User: The target is the Sporulation initiation factor Spo0A C-terminal domain-containing protein from Clostridia.

Target sequence: MLHKPVFDSSEIHTLLTLLGADLHYIGYRYTEYALLLMKEDEECIHSVTKCLYPEIAKQYQTSCNSVERNIRTLSQVAWRSEPRLLQKLAGHRLDRRPTSSQFLAILFAYLSSSGNLKI

Starting antibody Fv, numbered sequentially along each chain: VH: EVQLVQSGAEVKKPGESLKISCKGSGYSFASSYVGWVRQMPGKGLEWMGDILSAMNGSTYSEKFKVQVTISADKSISTAYLQWSSLKASDTAMYYCARIGKQDWSSSVYSFDYWGQGTLVTVSS VL: DIVMTQTPLSLSVTPGQPASISCRSSQSVSDDVTPGALHWYLQKPGQSPQLLIYKVSNRFSGVPDRFSGSGSGTDFTLKISRVEAEDVGVYYCSQLYSIPYTFGQGTKVEIK

Folding the sequences together gives this model.
Amino acid sequence: MLHKPVFDSSEIHTLLTLLGADLHYIGYRYTEYALLLMKEDEECIHSVTKCLYPEIAKQYQTSCNSVERNIRTLSQVAWRSEPRLLQKLAGHRLDRRPTSSQFLAILFAYLSSSGNLKI
Amino acid sequence: EVQLVQSGAEVKKPGESLKISCKGSGYSFASSYVGWVRQMPGKGLEWMGDILSAMNGSTYSEKFKVQVTISADKSISTAYLQWSSLKASDTAMYYCARIGKQDWSSSVYSFDYWGQGTLVTVSS
Amino acid sequence: DIVMTQTPLSLSVTPGQPASISCRSSQSVSDDVTPGALHWYLQKPGQSPQLLIYKVSNRFSGVPDRFSGSGSGTDFTLKISRVEAEDVGVYYCSQLYSIPYTFGQGTKVEIK
């Protein structure tokens, strides 16, 4: 049997809120949609620029550059507001702000961990 | 009004287990860190570790990591400090404190509100 | 581990006179993300610690303006412009810049 992530939008919202993000950031919805896409399609985990950002850009009728920029803004908010929590989610020390793709990877890996959001 | 109320003083023997509590009120308990601070008799303050109960995520000082367990029950806004086997050297005052921010735009935390302390005495 | 060193460890002050307490960190407690994670607490006799000054120089709610904090880099100072009887206790500095979070040894302030 394949192991599939079981997180949903509620768990994503809780996590983003704890990291200091809210809905006035355009990247909030892009990040949510990105994580849901990564849950459904493993290829988007490995090909952010060829799979993930184009699908988000299509969904929100915008450019891939705008998608990347707005997710990057959200990663900067998280890094400035909650660097300790972000490093705990990553499972290791971060010497600098994560890129937009690193940020998505950190969130997805955490949300996909069995038992970590079930409380 | 932010308050942290701790369980009462304990007198124990070496080898016994113990779990002390810290109940927070007047703020969003689950979204705030609660830290534990030890003060040995006549000594200064030592951070033992903390917990963010919304994520059930605890962090330990390496000095205390194998000696205690930090946990929480967010449904009753309560954090716990627990020993499986007490030693005489665990005799101390134990404080809980909220680790909070006064400046919403930065990542600078402080111990802004403190519980009244729980005196733990371990003697043979 | 960041070591916080306070001087003096004990201070006897005539009421109405100023007091000054130094705190030195073994390394910086500030960067562009976490600016000035240096704080001061007072533990009055028989009481829990209470926050006085956060982020180097900001007075916590309800703290009288005779308390002030200053410093940068690794050198920080708490000043009491006119010591009162209620100011007796042990003063601690702390850093919450990096884990493990650490405190200074404490400075006992007494009235003589």

Model: All structures and outcomes here are computed predictions, not laboratory measurements.

User: The first round is heavy Tyr33His + heavy Ser107Lys. What happens?

Model: Tyr33 rests against target Arg84, and Ser107 against target Pro83. The variant is predicted to bind far more weakly than the start, which remains the running best. No reliable pose emerges. The smaller ring may support Arg84 poorly, or lysine may crowd Pro83, but the two effects cannot be separated.

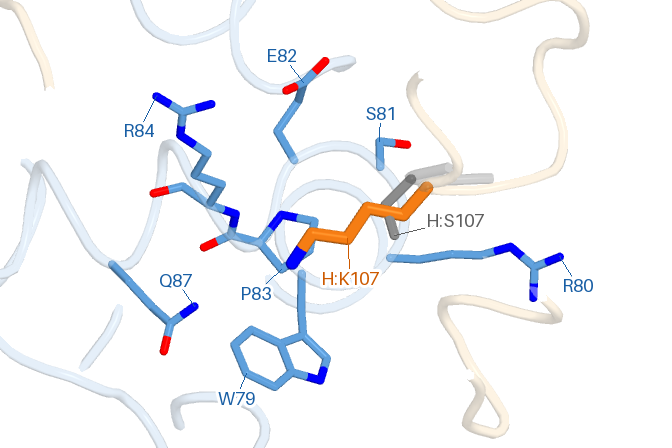
Heavy Ser107Lys is overlaid on the earlier pose near target Ser81 and Pro83, with the old side chain gray, the new one orange and target residues blue. In every panel, a dashed line is a polar contact in that particular model; the discussion ignores those that don't recur across predictions.

User: What about light Ile99Phe?

Model: Ile99 also lies against target Arg84. Predicted binding is far weaker, and the antibody cannot be placed with confidence. A rigid aromatic ring may not fit where isoleucine does.

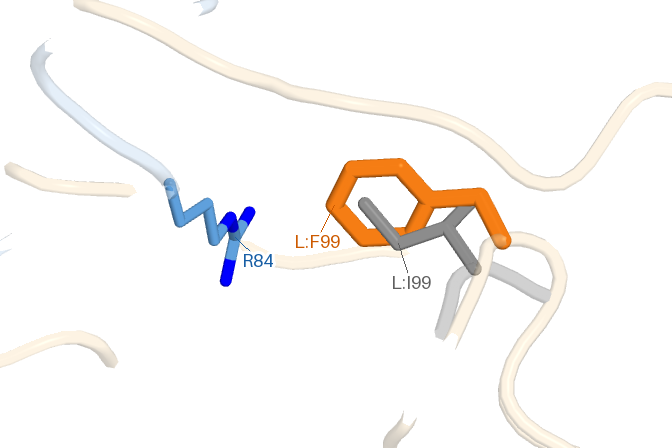
Light Ile99Phe is shown beside target Arg84.

User: How does heavy Met55Leu + heavy Gly57Leu fare?

Model: Met55 sits against target Leu15, Leu18 and Tyr110, while Gly57 only grazes target Lys88. This variant is predicted to bind far more tightly and becomes the running best. Leu55 keeps methionine's partners, adds target Leu85 and makes a backbone hydrogen bond to Tyr110. Leu57 lies against Lys88, and heavy Ser107 gains a hydrogen bond to the backbone of target Arg80. Branched leucine plausibly fills the hydrophobic patch better, while the new side chain at 57 may cover lysine's hydrocarbon stem. Either edit, or both, could be responsible.

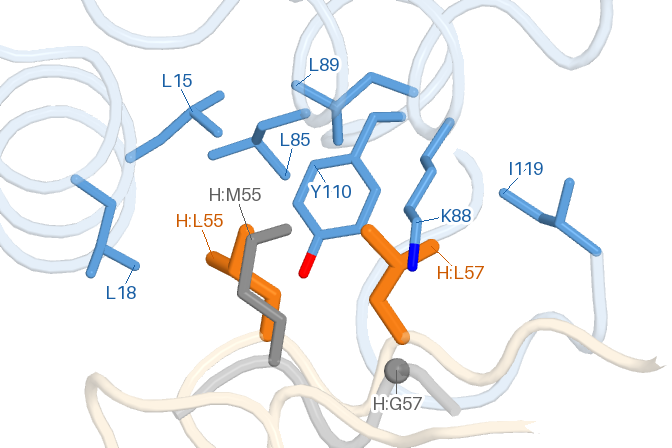
Heavy Met55Leu + heavy Gly57Leu is shown among target Leu15, Leu18, Leu85, Lys88 and Tyr110.

User: And heavy Ser58Val on top of that?

Model: In the running best, Ser58 shares a backbone-to-backbone hydrogen bond with target Ile119. With valine, the design is predicted to bind more tightly, so this edit is carried forward with both leucines. The backbone at 58 now bonds to target Lys88, as it does in the starting design, while heavy Ser107 loses its bond to target Arg80. Valine favors an extended backbone, which may steady this stretch.

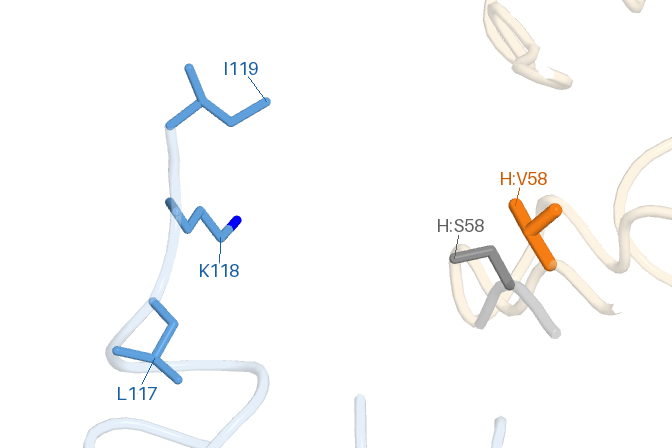
Heavy Ser58Val appears with target Leu117, Lys118 and Ile119.

User: What does heavy Ser31Glu + light Val29Ala do?

Model: Ser31 just brushes target Leu18, and Val29 has no lasting target contact. The pair is predicted to bind more weakly and is dropped. Glu31 presses against Leu18, while Ala29 stays off the target. Heavy Tyr33 and Asp50 switch from target Arg84 to Lys88, which also trades its hydrogen bond with heavy Val58 for one with heavy Thr59. The cost may come from placing a charge beside leucine, or from this rearrangement.

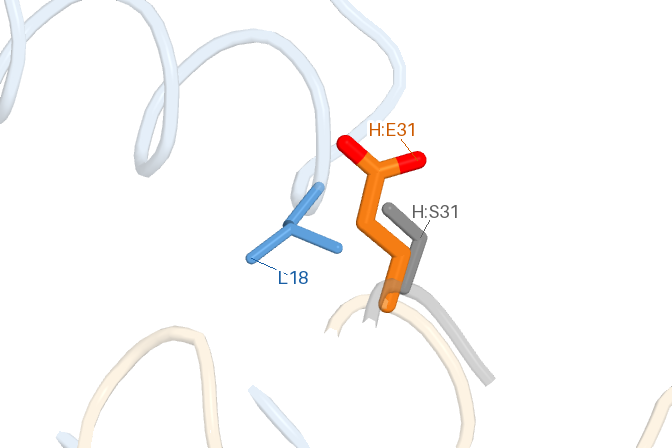
Heavy Ser31Glu is drawn next to target Leu18.

User: The next round is heavy Asp50Thr + light Thr34Ile. How does it compare?

Model: Asp50 forms a salt bridge with target Arg84, and Thr34 scarcely reaches target Pro83. Predicted binding is about the same, so the running best stands. The antibody adopts a different pose, in which Thr50 has no stable contact and Ile34 meets target Gln87, Gly91 and His92. That new packing may offset the lost salt bridge, so this does not show that Asp50 is dispensable.

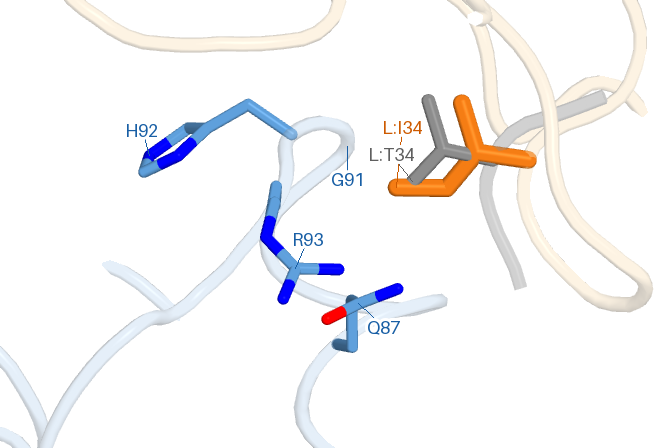
Light Thr34Ile is shown near target Gln87, Gly91 and His92, with the earlier binder overlaid on the new pose.

User: What about heavy Ser106Asp?

Model: Ser106 lightly touches target Ser81. The edited design is predicted to bind more weakly and is set aside. Asp106 only skims target Arg80 and Ser81, forming no salt bridge with the arginine. These contacts do not explain the loss.

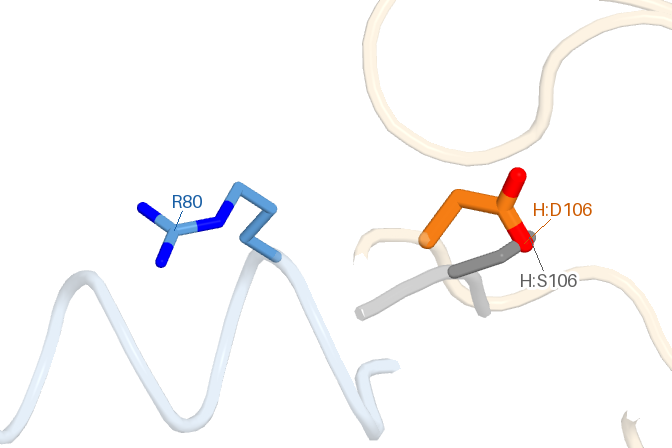
Heavy Ser106Asp is shown near target Arg80.

User: What happens with heavy Tyr33Ala?

Model: The tyrosine lies against target Arg84. Without it, the antibody is predicted to bind more weakly, so Tyr33 stays. Alanine makes no steady contact, and Arg84 loses its bonds to heavy Asp50 and Thr59, which both turn to target Lys88. Heavy Val58 loses its bond to Lys88, while the backbone of light Tyr97 gains one to Arg84. The ring probably helps hold the arginine among its polar partners.

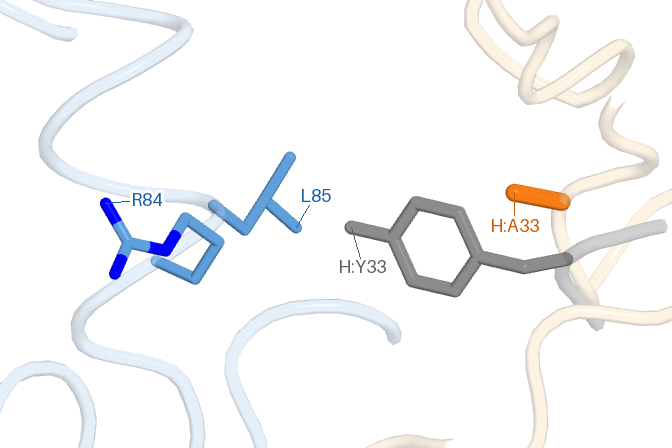
Heavy Tyr33Ala appears beside target Arg84 and Leu85.

User: And heavy Thr59Asp + light Ile99Trp?

Model: Both original residues engage target Arg84, Thr59 through a hydrogen bond and Ile99 through packing. This combination is predicted to bind far more weakly and is not kept. Trp99 touches both Arg84 and target Lys88, and Asp59 forms a salt bridge with Lys88. Heavy Tyr33 and Asp50 also leave Arg84 for Lys88, while heavy Leu57 loses its contact there. The added bulk, the added charge or both may disrupt the arginine's surroundings, and the new salt bridges apparently do not compensate.

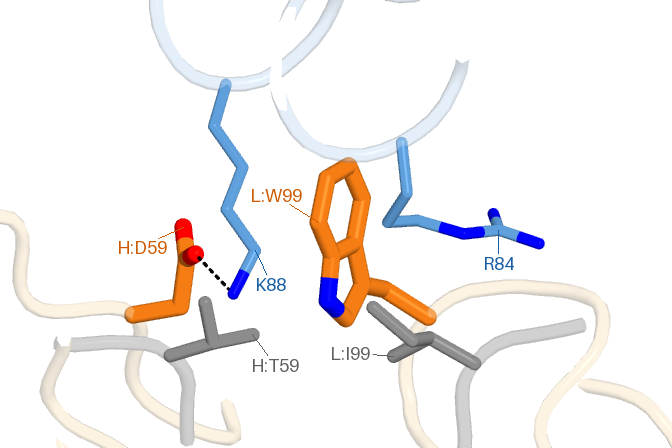
Heavy Thr59Asp + light Ile99Trp is drawn with target Arg84 and Lys88.

User: How does heavy Ser105Gly do?

Model: Ser105 makes only glancing contact with target Ser81. Modelled binding is essentially unchanged, and the running best keeps serine. Gly105 brushes target Arg80 and Ser81, and heavy Tyr109 no longer packs against target Glu82. The serine side chain seems to contribute little.

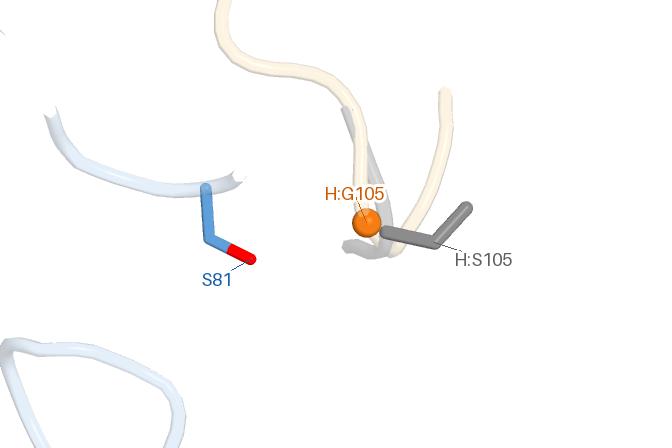
Heavy Ser105Gly is shown near target Ser81.

User: What about heavy Ser105Thr?

Model: This replaces the same serine at the edge of target Ser81. The variant is predicted to bind about as tightly as the running best and is not adopted. Thr105 has no persistent target contact, which fits a peripheral position that tolerates small residues.

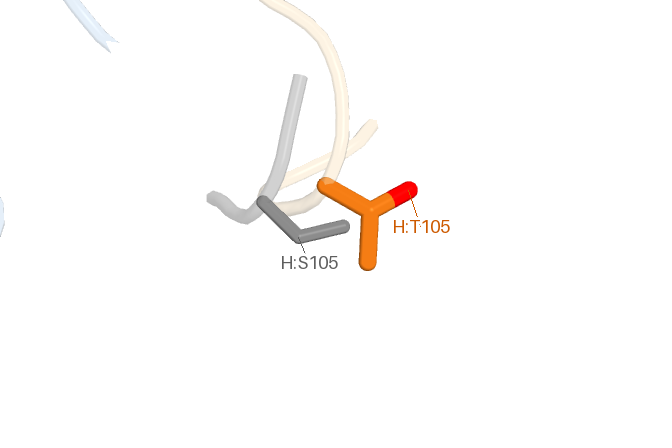
Heavy Ser105Thr is shown with no target residue close enough to draw.

User: What does heavy Ser31Glu do on its own?

Model: Ser31 grazes target Leu18. With this single edit, the design is predicted to bind more weakly, so serine stays. Glu31 again lies against Leu18, this time without the shift away from target Arg84. Glutamate is therefore unfavorable by itself, probably because its charge is partly shielded from water by a nonpolar neighbor.

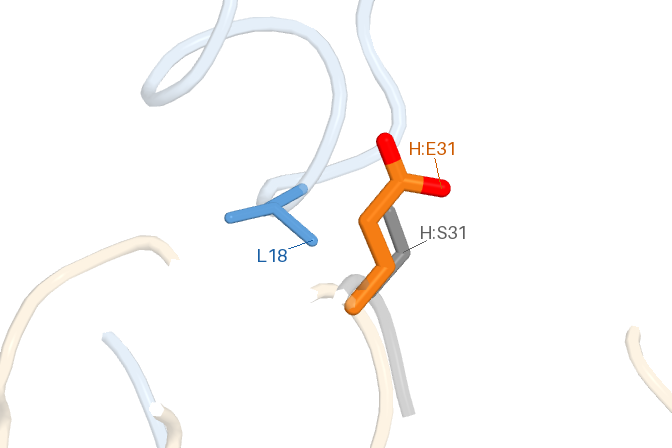
Heavy Ser31Glu appears beside target Leu18.

User: How about heavy Asp50Ser + heavy Ser107Ile?

Model: Asp50 pairs with the charge of target Arg84, and Ser107 nestles against target Ser81 and Pro83. The prediction is for far weaker binding, and neither edit is kept. There is no trustworthy pose to inspect. Losing the salt bridge, crowding position 107 or both could be the cause.

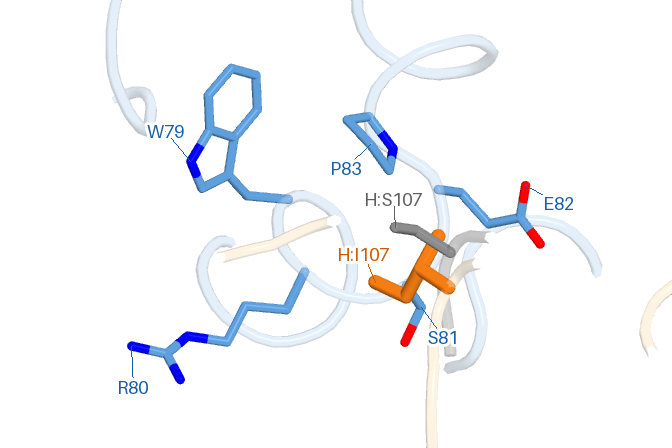
Heavy Ser107Ile is overlaid on the earlier pose near target Arg80, Ser81 and Pro83.

User: And heavy Lys101His + heavy Ser106Leu?

Model: Lys101 forms a salt bridge with target Glu82 and a hydrogen bond to the backbone of target Ser81, a residue that Ser106 only skims. This variant is predicted to bind far more weakly, leaving the running best in place. Its pose is too uncertain to assign contacts. Histidine, shorter and mostly neutral, probably cannot replace lysine's bonds, though the bulkier leucine may also matter.

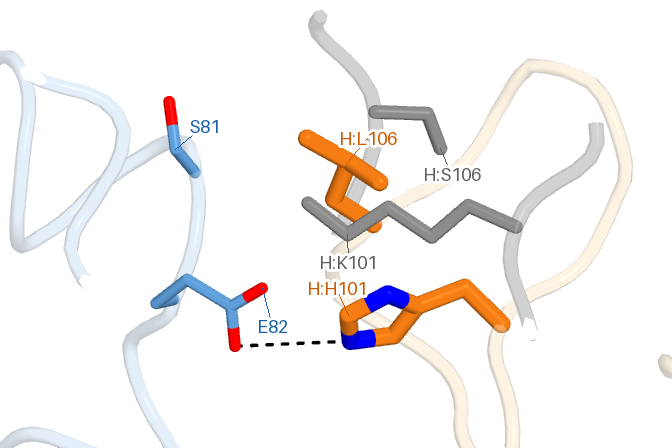
Heavy Lys101His + heavy Ser106Leu is shown with target Ser81 and Glu82.

User: Which design is best overall?

Model: It is the one carrying heavy Met55Leu + heavy Gly57Leu + heavy Ser58Val. It is predicted to bind far more tightly than the start, with a confidently modelled interface.

Final sequence: VH: EVQLVQSGAEVKKPGESLKISCKGSGYSFASSYVGWVRQMPGKGLEWMGDILSALNLVTYSEKFKVQVTISADKSISTAYLQWSSLKASDTAMYYCARIGKQDWSSSVYSFDYWGQGTLVTVSS VL: DIVMTQTPLSLSVTPGQPASISCRSSQSVSDDVTPGALHWYLQKPGQSPQLLIYKVSNRFSGVPDRFSGSGSGTDFTLKISRVEAEDVGVYYCSQLYSIPYTFGQGTKVEIK

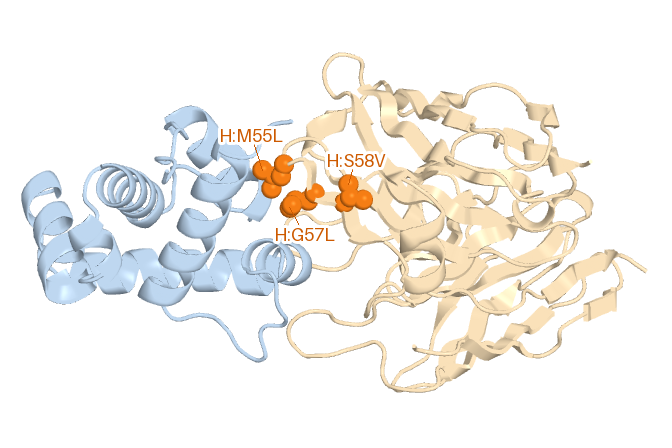
The whole complex shows the target in pale blue and the binder in pale orange, with side chains that differ from the start as orange spheres.

User: What does this target want from a binder?

Model: The predictions favor branched hydrophobic residues in the second heavy-chain binding loop, facing the target's helices. Heavy Leu55 covers target Leu15, Leu18, Leu85 and Tyr110, and heavy Leu52 also meets Leu85. Heavy Leu57 and the backbone of heavy Val58 engage target Lys88.

They also favor enclosing target Arg84 with an aromatic ring at heavy 33, an acid at heavy 50, hydrogen-bonding hydroxyls at heavy Thr59 and light Tyr101, and isoleucine at light 99. Nearby, positively charged heavy Lys101 and heavy Tyr109 hold target Glu82, small heavy Ser107 fits against target Ser81 and Pro83, and nonpolar light Val33 covers target Trp79, Arg80 and Pro83.

Heavy 105 tolerates glycine or threonine. The predictions disfavor glutamate at heavy 31, aspartate at heavy 106, removing the ring at heavy 33 and large aromatics at light 99. Enlarging heavy 107, replacing heavy Lys101 and placing an acid at heavy 59 also look risky, though that evidence comes only from paired edits.